# Nanobody replacements against a phage baseplate plug protein

The target was a phage baseplate plug family protein from Arcobacteraceae, possibly a single domain of it.

Target sequence: MIKIPIEADPNQSFPVPFENDLIYISLKYKFSGWYMDIKYGDKARNGIRLCSRVLLLKGLNLPFEIIIDDKGLELDPFSLNCFSDGLFDFNIFEREDMEDIRGYDVR

Starting nanobody, numbered sequentially along the chain: QVQLVESGGGLVQPGGSLRLSCAASGFTSSINGMAWFRQAPGKEREGVSWLLVSSGGTTYVDSVKDRFTISRHNANNTVYLQMNMLKPEDTAIYYCAALSGNYYSTRESYFDYWGQGTQVTVSS

Predicted structure:
């Protein structure tokens, strides 16, 4: 499991290396929440609303998954600063960490 | 006490090669995000290369892509930067840096641990 620190920046993009390629992540903070575009190889998904304890990449058949940990708040990410204030974690689960995903309370 | 110690810098002619080393010690948990940064005279420090240790994945700033290679030797907890086809523009102090815990980022502000730097000079 890899944690990605998220800045209080309403438009940001960054790569995360995985195997022989890069995971391209773009994040936007809009009026009502955080949204993600993601690309890896020939697979992409745009406009993903960041919700807590959800398999955000379900159905893409990727060798990794992204889950937002709400740390017991029972809230979705709700403000520009909520990640940088430490209220939520942005977690990438690698293939080797798939047992850890089963421990999350997925909605 | 966490320490990062760089070595391998020096003076080299354009087109030459150098291999920088970063020896890491004193960590109580695994380090997953490691990187090289550089600072040229009169310029801000910039990221050069990043390693995600768990996957072995790497990324590079465009100006060094295909010339520089970041790698790791698991047995001695050392990270390397192989620098080929060196240009005068690569002249800088090179710093090794690490994030604590299982974090990964390319942003300089998230790196908790830094070495002292090693000078690389590319000149005729």
């Amino acid at each position: 499991m890899i944690k990605i620190p998220i800045e209080a920046d309403p438009n940001q993009s960054f790569p995360v290396p995985f195997e022989n390629d890069l995971i391209y992540i773009s994040l936007k903070y809009k009026f009502s929440g955080w949204y993600m575009d993601i690309k890896y190889g020939d697979k992409a998904r745009n406009g993903i609303r960041l919700c807590s304890r959800v398999l955000l990449l379900k159905g893409l058949n990727l060798p990794f998954e992204i889950i937002i940990d709400d740390k017991g708040l029972e809230l979705d990410p709700f403000s520009l600063n909520c990640f940088s204030d430490g209220l939520f974690d942005f977690n990438i689960f690698e293939r080797e960490d798939m047992e850890d995903i089963r421990g999350y309370d997925v909605r | 006490q966490v320490q990062l110690v760089e070595s391998g810098g020096g003076l080299v002619q354009p087109g030459g090669s150098l291999r920088l080393s970063c020896a890491a010690s004193g960590f109580t948990s695994s380090i997953n995000g490691m990187a090289w940064f550089r600072q040229a005279p009169g310029k801000e420090r910039e990221g050069v290369s990043w390693l995600l240790v768990s996957s072995g994945g790497t990324t590079y700033v465009d100006s060094v892509k295909d010339r520089f290679t970041i790698s790791r030797h698991n047995a001695n907890n050392t990270v390397y930067l192989q620098m080929n086809m060196l240009k005068p523009e690569d002249t800088a102090i090179y710093y090794c840096a690490a994030l604590s815990g299982n974090y990964y980022s390319t942003r300089e502000s998230y790196f908790d641990y830094w070495g002292q730097g090693t000078q690389v000079t590319v000149s005729s």

All structures and outcomes described here are a structural model's predictions, unverified by experiment.

## Y104V

Tyr104, in the binder's CDR3, made a backbone-to-backbone hydrogen bond with target Lys3 and lay against target Ile4, Val16 and Pro17. Relative to the starting design, Y104V was predicted to strongly disfavor complex formation. The variant could not be placed reliably on the target. Valine is hydrophobic but short, and probably could not cover the nonpolar patch that the ring had spanned.

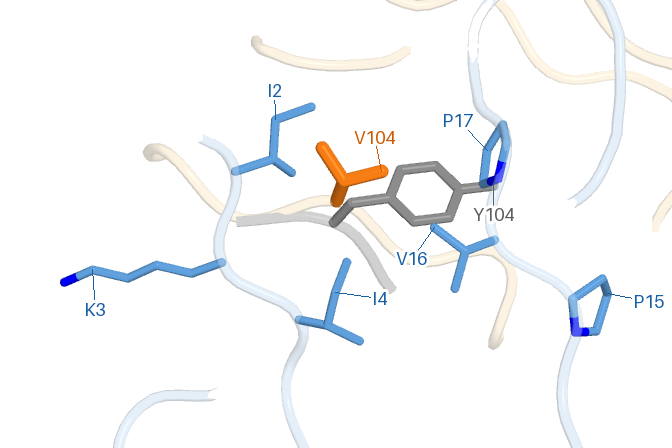
Y104V is shown with the old side chain in gray, the new one in orange and target residues, including Lys3, Ile4, Val16 and Pro17, in blue. Here and below, any dashes link polar atoms that lie close in one sampled model; the text counts only contacts that most of the models share.

## Y104N

Y104N put a small amide in place of the same ring over target Ile4, Val16 and Pro17. This variant was a far worse predicted binder than the starting design, and its binding mode was uncertain. Since a small polar residue and a small nonpolar one both fell short, the patch seemed to need the tyrosine's broad surface.

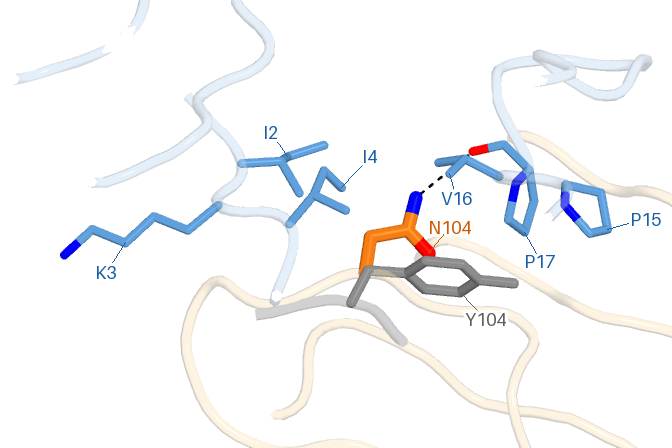
Y104N is shown near target Lys3, Ile4, Val16 and Pro17.

## L52F

Leu52, in CDR2, rested against target Ile2 and Pro17. If I had to sum up the prediction for L52F, it would be "much worse". No dependable arrangement of the complex emerged. Phenylalanine kept the position greasy, so I suspect its larger, rigid ring did not fit the space.

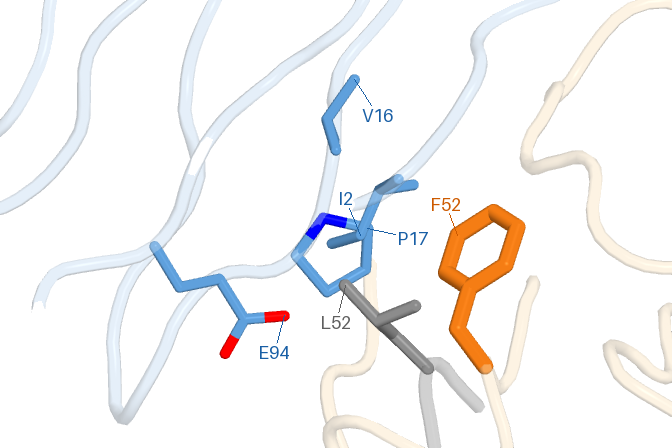
L52F is shown near target Ile2, Val16, Pro17 and Glu94.

## S55I

Ser55 of CDR2 only grazed target Pro17, Phe18, Glu19 and Glu94. In the model, S55I seemed to disfavor complex formation relative to the starting design. The variant's position on the target was unresolved. A bulky side chain that branches close to the backbone may have crowded this part of the loop.

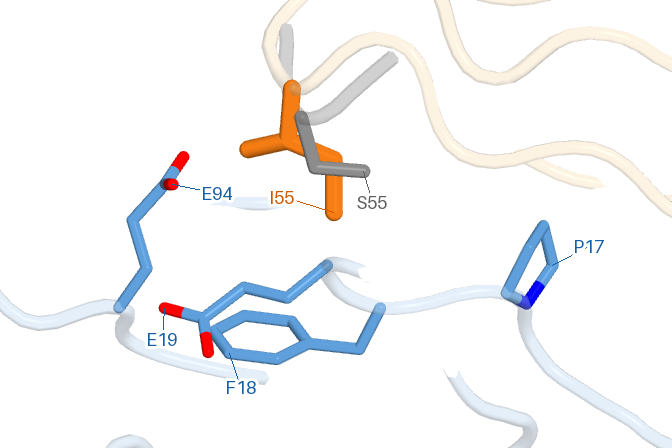
S55I is shown near target Pro17, Phe18, Glu19 and Glu94.

## Y103F

Tyr103 of CDR3 leaned on target Lys3, and Y103F removed only its hydroxyl. The variant was expected to be a worse binder than the starting design, and it had no trustworthy docked structure. The hydroxyl had no identified partner on the target, so the contacts did not explain the loss.

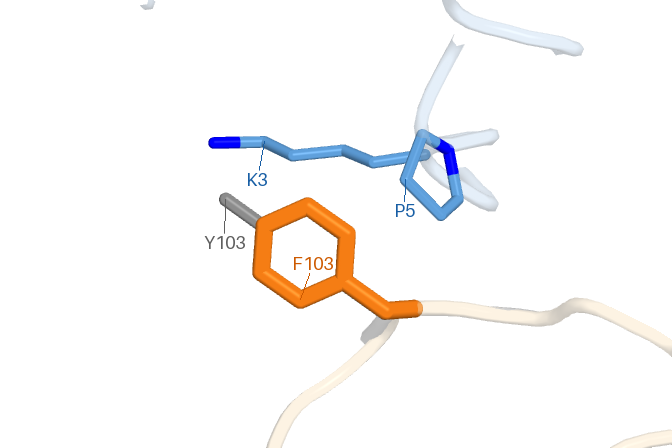
Y103F is shown near target Lys3 and Pro5.

## G33Q

Gly33, in CDR1, had no consistent contact with the target. In a word, the prediction for G33Q was neutral. Gln33 made no consistent contact either. Elsewhere, binder Leu52 lost its contact with target Ile2, and binder Ser54 its hydrogen bond to target Glu94, apparently at little net cost. The replacement was not kept.

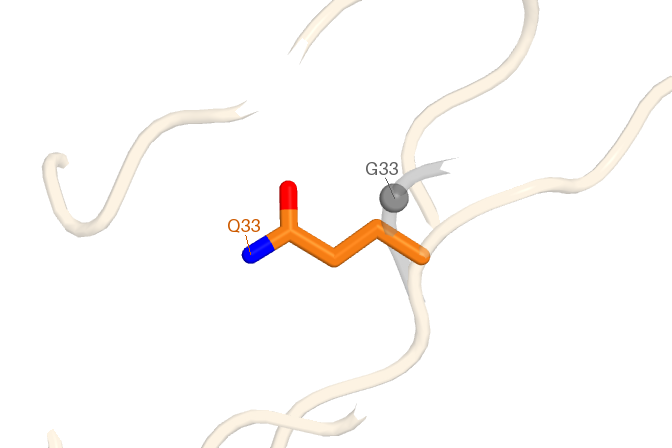
G33Q is shown with no target residue close enough to be drawn.

## N32W

Asn32, also in CDR1, just brushed target Ile2. Compared with the starting design, N32W was predicted to weigh heavily against complex formation. The model found no convincing placement for it. The large indole may have obstructed the target's N-terminus or distorted the binder's loop.

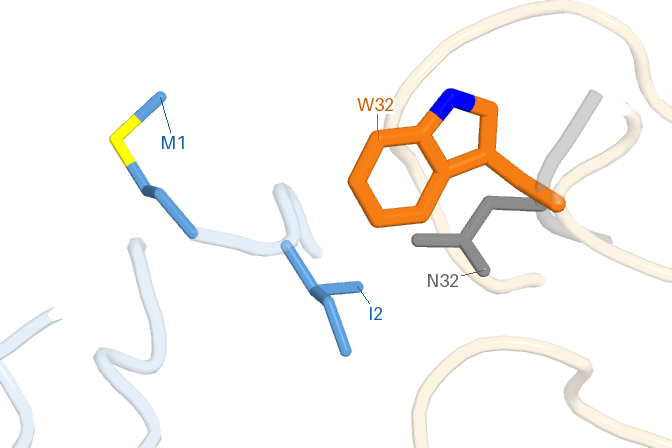
N32W is shown near target Met1 and Ile2.

## Y110R

Tyr110 of CDR3 lay against target Pro5 and Glu7. The Y110R variant was a better predicted binder than the starting design and became the current lead. Arg110 kept the Pro5 contact and formed a salt bridge with Glu7, which already paired with binder Arg107. Arginine probably suited this spot because its aliphatic stem could cover the proline while its positive tip met the carboxylate.

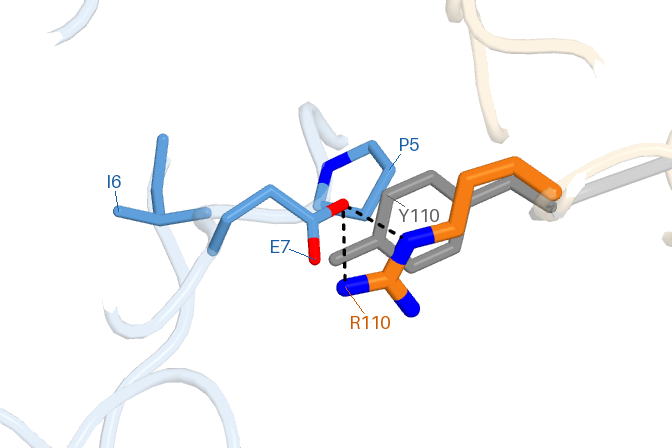
Y110R is shown near target Pro5, Ile6 and Glu7.

## L52Q

On the Y110R background, L52Q replaced the CDR2 leucine that contacted target Ile2 and Pro17. The computed verdict was "far worse" than the current lead, with no reliable bound structure. Glutamine is close to leucine in size but would bring an amide onto a nonpolar surface. Together with L52F, this suggested that both shape and hydrophobicity mattered here.

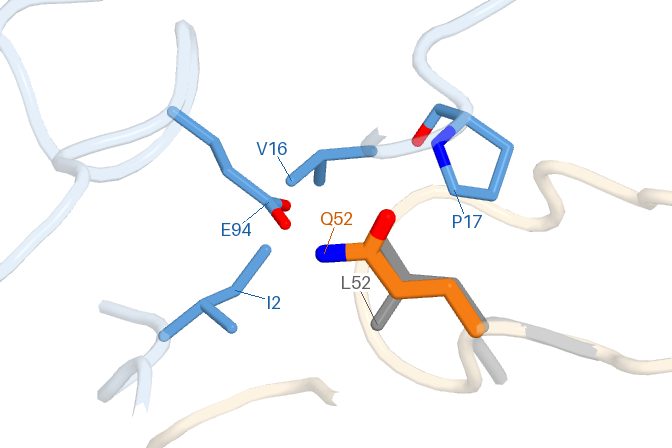
L52Q, laid onto the earlier design's pose, is shown near target Ile2, Val16, Pro17 and Glu94.

## N102G

The backbone of Asn102, in CDR3, was hydrogen-bonded to the backbone of target Lys3. Relative to the current lead, N102G appeared to strongly disfavor the modelled complex, whose geometry became uncertain. Glycine can make the same bond, so the asparagine side chain may have been helping to hold the loop in shape for it.

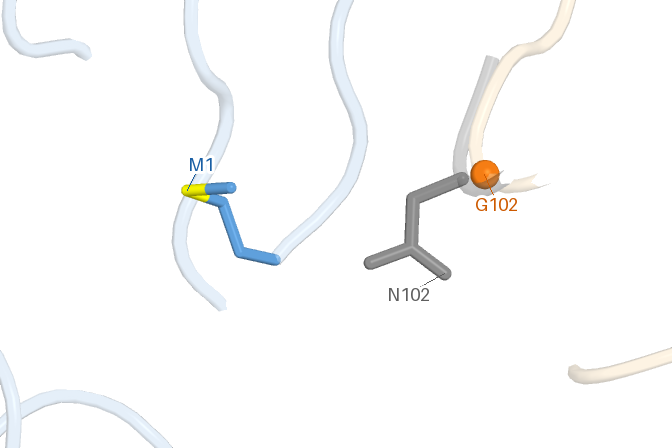
N102G is shown near target Met1.

## S55A

S55A removed the hydroxyl from the CDR2 serine that skimmed target Pro17, Phe18, Glu19 and Glu94. The variant was predicted to be a far better binder than Y110R alone, and it became the current lead, carrying both replacements. Ala55 sat against target Phe18 and made a backbone-to-backbone hydrogen bond with target Glu19, while binder Thr59 gained a contact with target Pro17. A methyl group probably let CDR2 settle closer to this strand, where serine had been too polar and isoleucine too bulky.

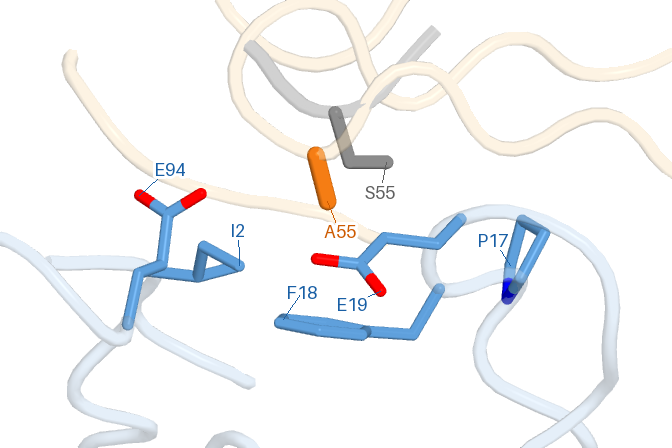
S55A is shown near target Ile2, Pro17, Phe18, Glu19 and Glu94.

## N102K

N102K placed a long, charged side chain at the CDR3 residue whose backbone paired with target Lys3. Set against the current lead, the prediction came down to "much worse". The model could not settle on a binding mode. Repulsion from Lys3 was possible, but the similar result with glycine pointed more simply to the loss of asparagine's support for the loop.

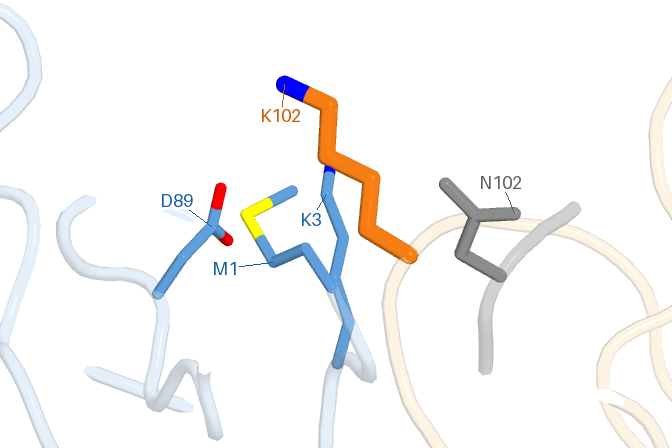
N102K, laid onto the earlier design's pose, is shown near target Met1, Lys3 and Asp89.

## Y103W

In the current lead, binder Tyr103 touched both Lys3 and Pro5 of the target. Y103W was predicted to make complex formation much less favorable. Trp103 nevertheless kept both contacts and added one with target Ile4, so touching more of the target did not make a better design. As with phenylalanine, the contacts left the preference for tyrosine unexplained, although both replacements lacked its hydroxyl.

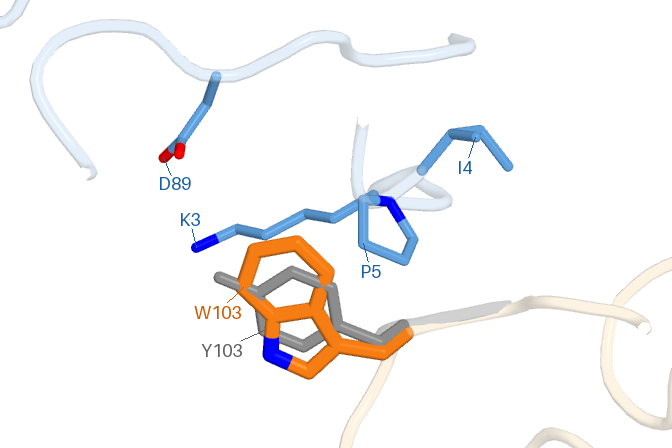
Y103W is shown near target Lys3, Ile4, Pro5 and Asp89.

## S54D

Ser54 of CDR2 formed a hydrogen bond with target Glu94. The S54D variant was computed to be a far worse binder than the current lead, and it could not be positioned with any certainty. Aspartate would exchange a hydrogen-bond donor for a negative charge beside the glutamate, making repulsion the likely cause.

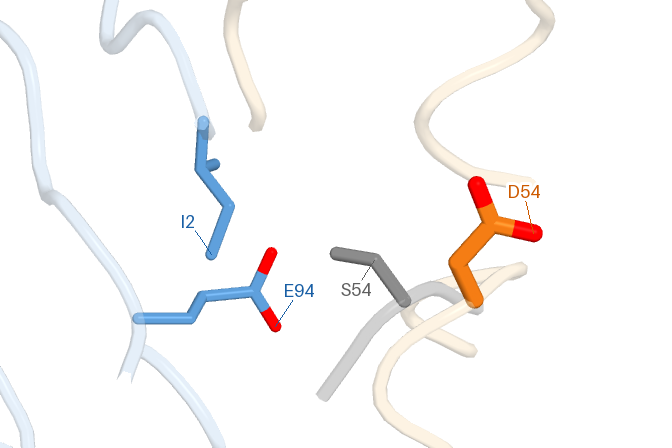
S54D, laid onto the earlier design's pose, is shown near target Ile2 and Glu94.

## S105I

Ser105, in CDR3, sat against target Pro5. I would sum up S105I as far worse in predicted binding than the current lead. It gave no credible docked arrangement. A hydrophobic residue can suit a neighboring proline, but there may have been room here for only a small side chain.

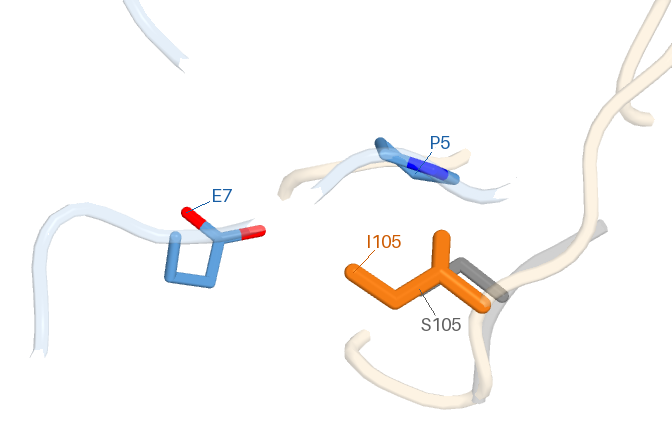
S105I, laid onto the earlier design's pose, is shown near target Pro5 and Glu7.

## S105K

S105K put a flexible, charged residue in place of the same serine beside target Pro5. Relative to the current lead, it was predicted to disfavor complex formation sharply, and its placement was again unclear. Lysine and isoleucine differ chemically, but both are larger than serine and lack its hydroxyl. Crowding or a lost polar interaction within the loop would fit both results.

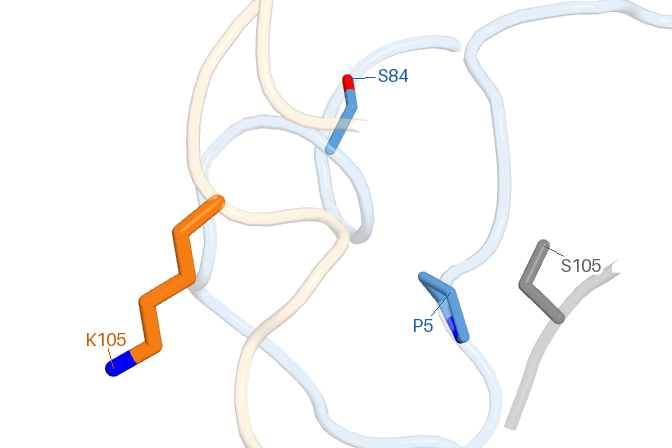
S105K, laid onto the earlier design's pose, is shown near target Pro5 and Ser84.

## The final design

The best design overall was S55A/Y110R. It was predicted to bind far better than the starting nanobody, and its interface was modelled with confidence.

Final sequence: QVQLVESGGGLVQPGGSLRLSCAASGFTSSINGMAWFRQAPGKEREGVSWLLVSAGGTTYVDSVKDRFTISRHNANNTVYLQMNMLKPEDTAIYYCAALSGNYYSTRESRFDYWGQGTQVTVSS

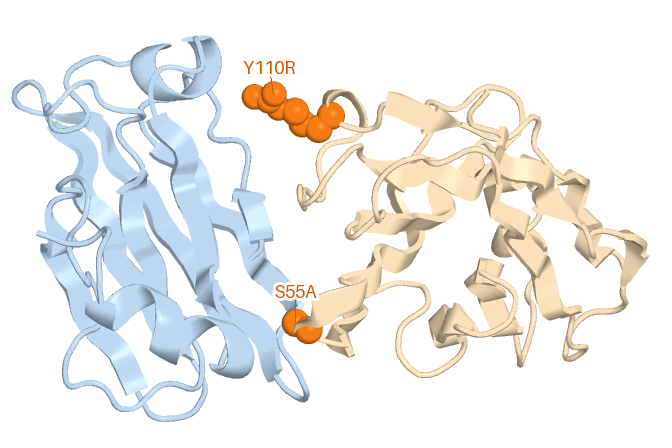
The final complex is shown with the target in pale blue, the binder in pale orange and the replaced side chains, Ala55 and Arg110, as orange spheres.

## What this target wants from a binder

The predictions favored a CDR3 running along the target's N-terminal segment, with the backbones of binder Asn102 and Tyr104 bonded to target Lys3. The broad ring of Tyr104 covered target Ile4, Val16 and Pro17. Tyrosine was preferred at binder position 103, against target Lys3 and Pro5, and a small serine at 105, also against Pro5. Binder Arg107 and Arg110 supplied positive charge to target Glu7.

In CDR2, the predictions favored leucine at 52 against target Ile2 and Pro17, and a neutral hydrogen-bond donor at 54 for target Glu94. At 55 they favored a small nonpolar alanine, which met target Phe18 and the backbone of Glu19, with binder Thr59 reaching target Pro17.

They argued against bulky side chains at binder positions 32, 55 and 105, an aromatic ring or an amide at 52, and negative charge at 54. Shrinking Tyr104, exchanging Tyr103 for another aromatic, and replacing Asn102 with glycine or lysine were also disfavored.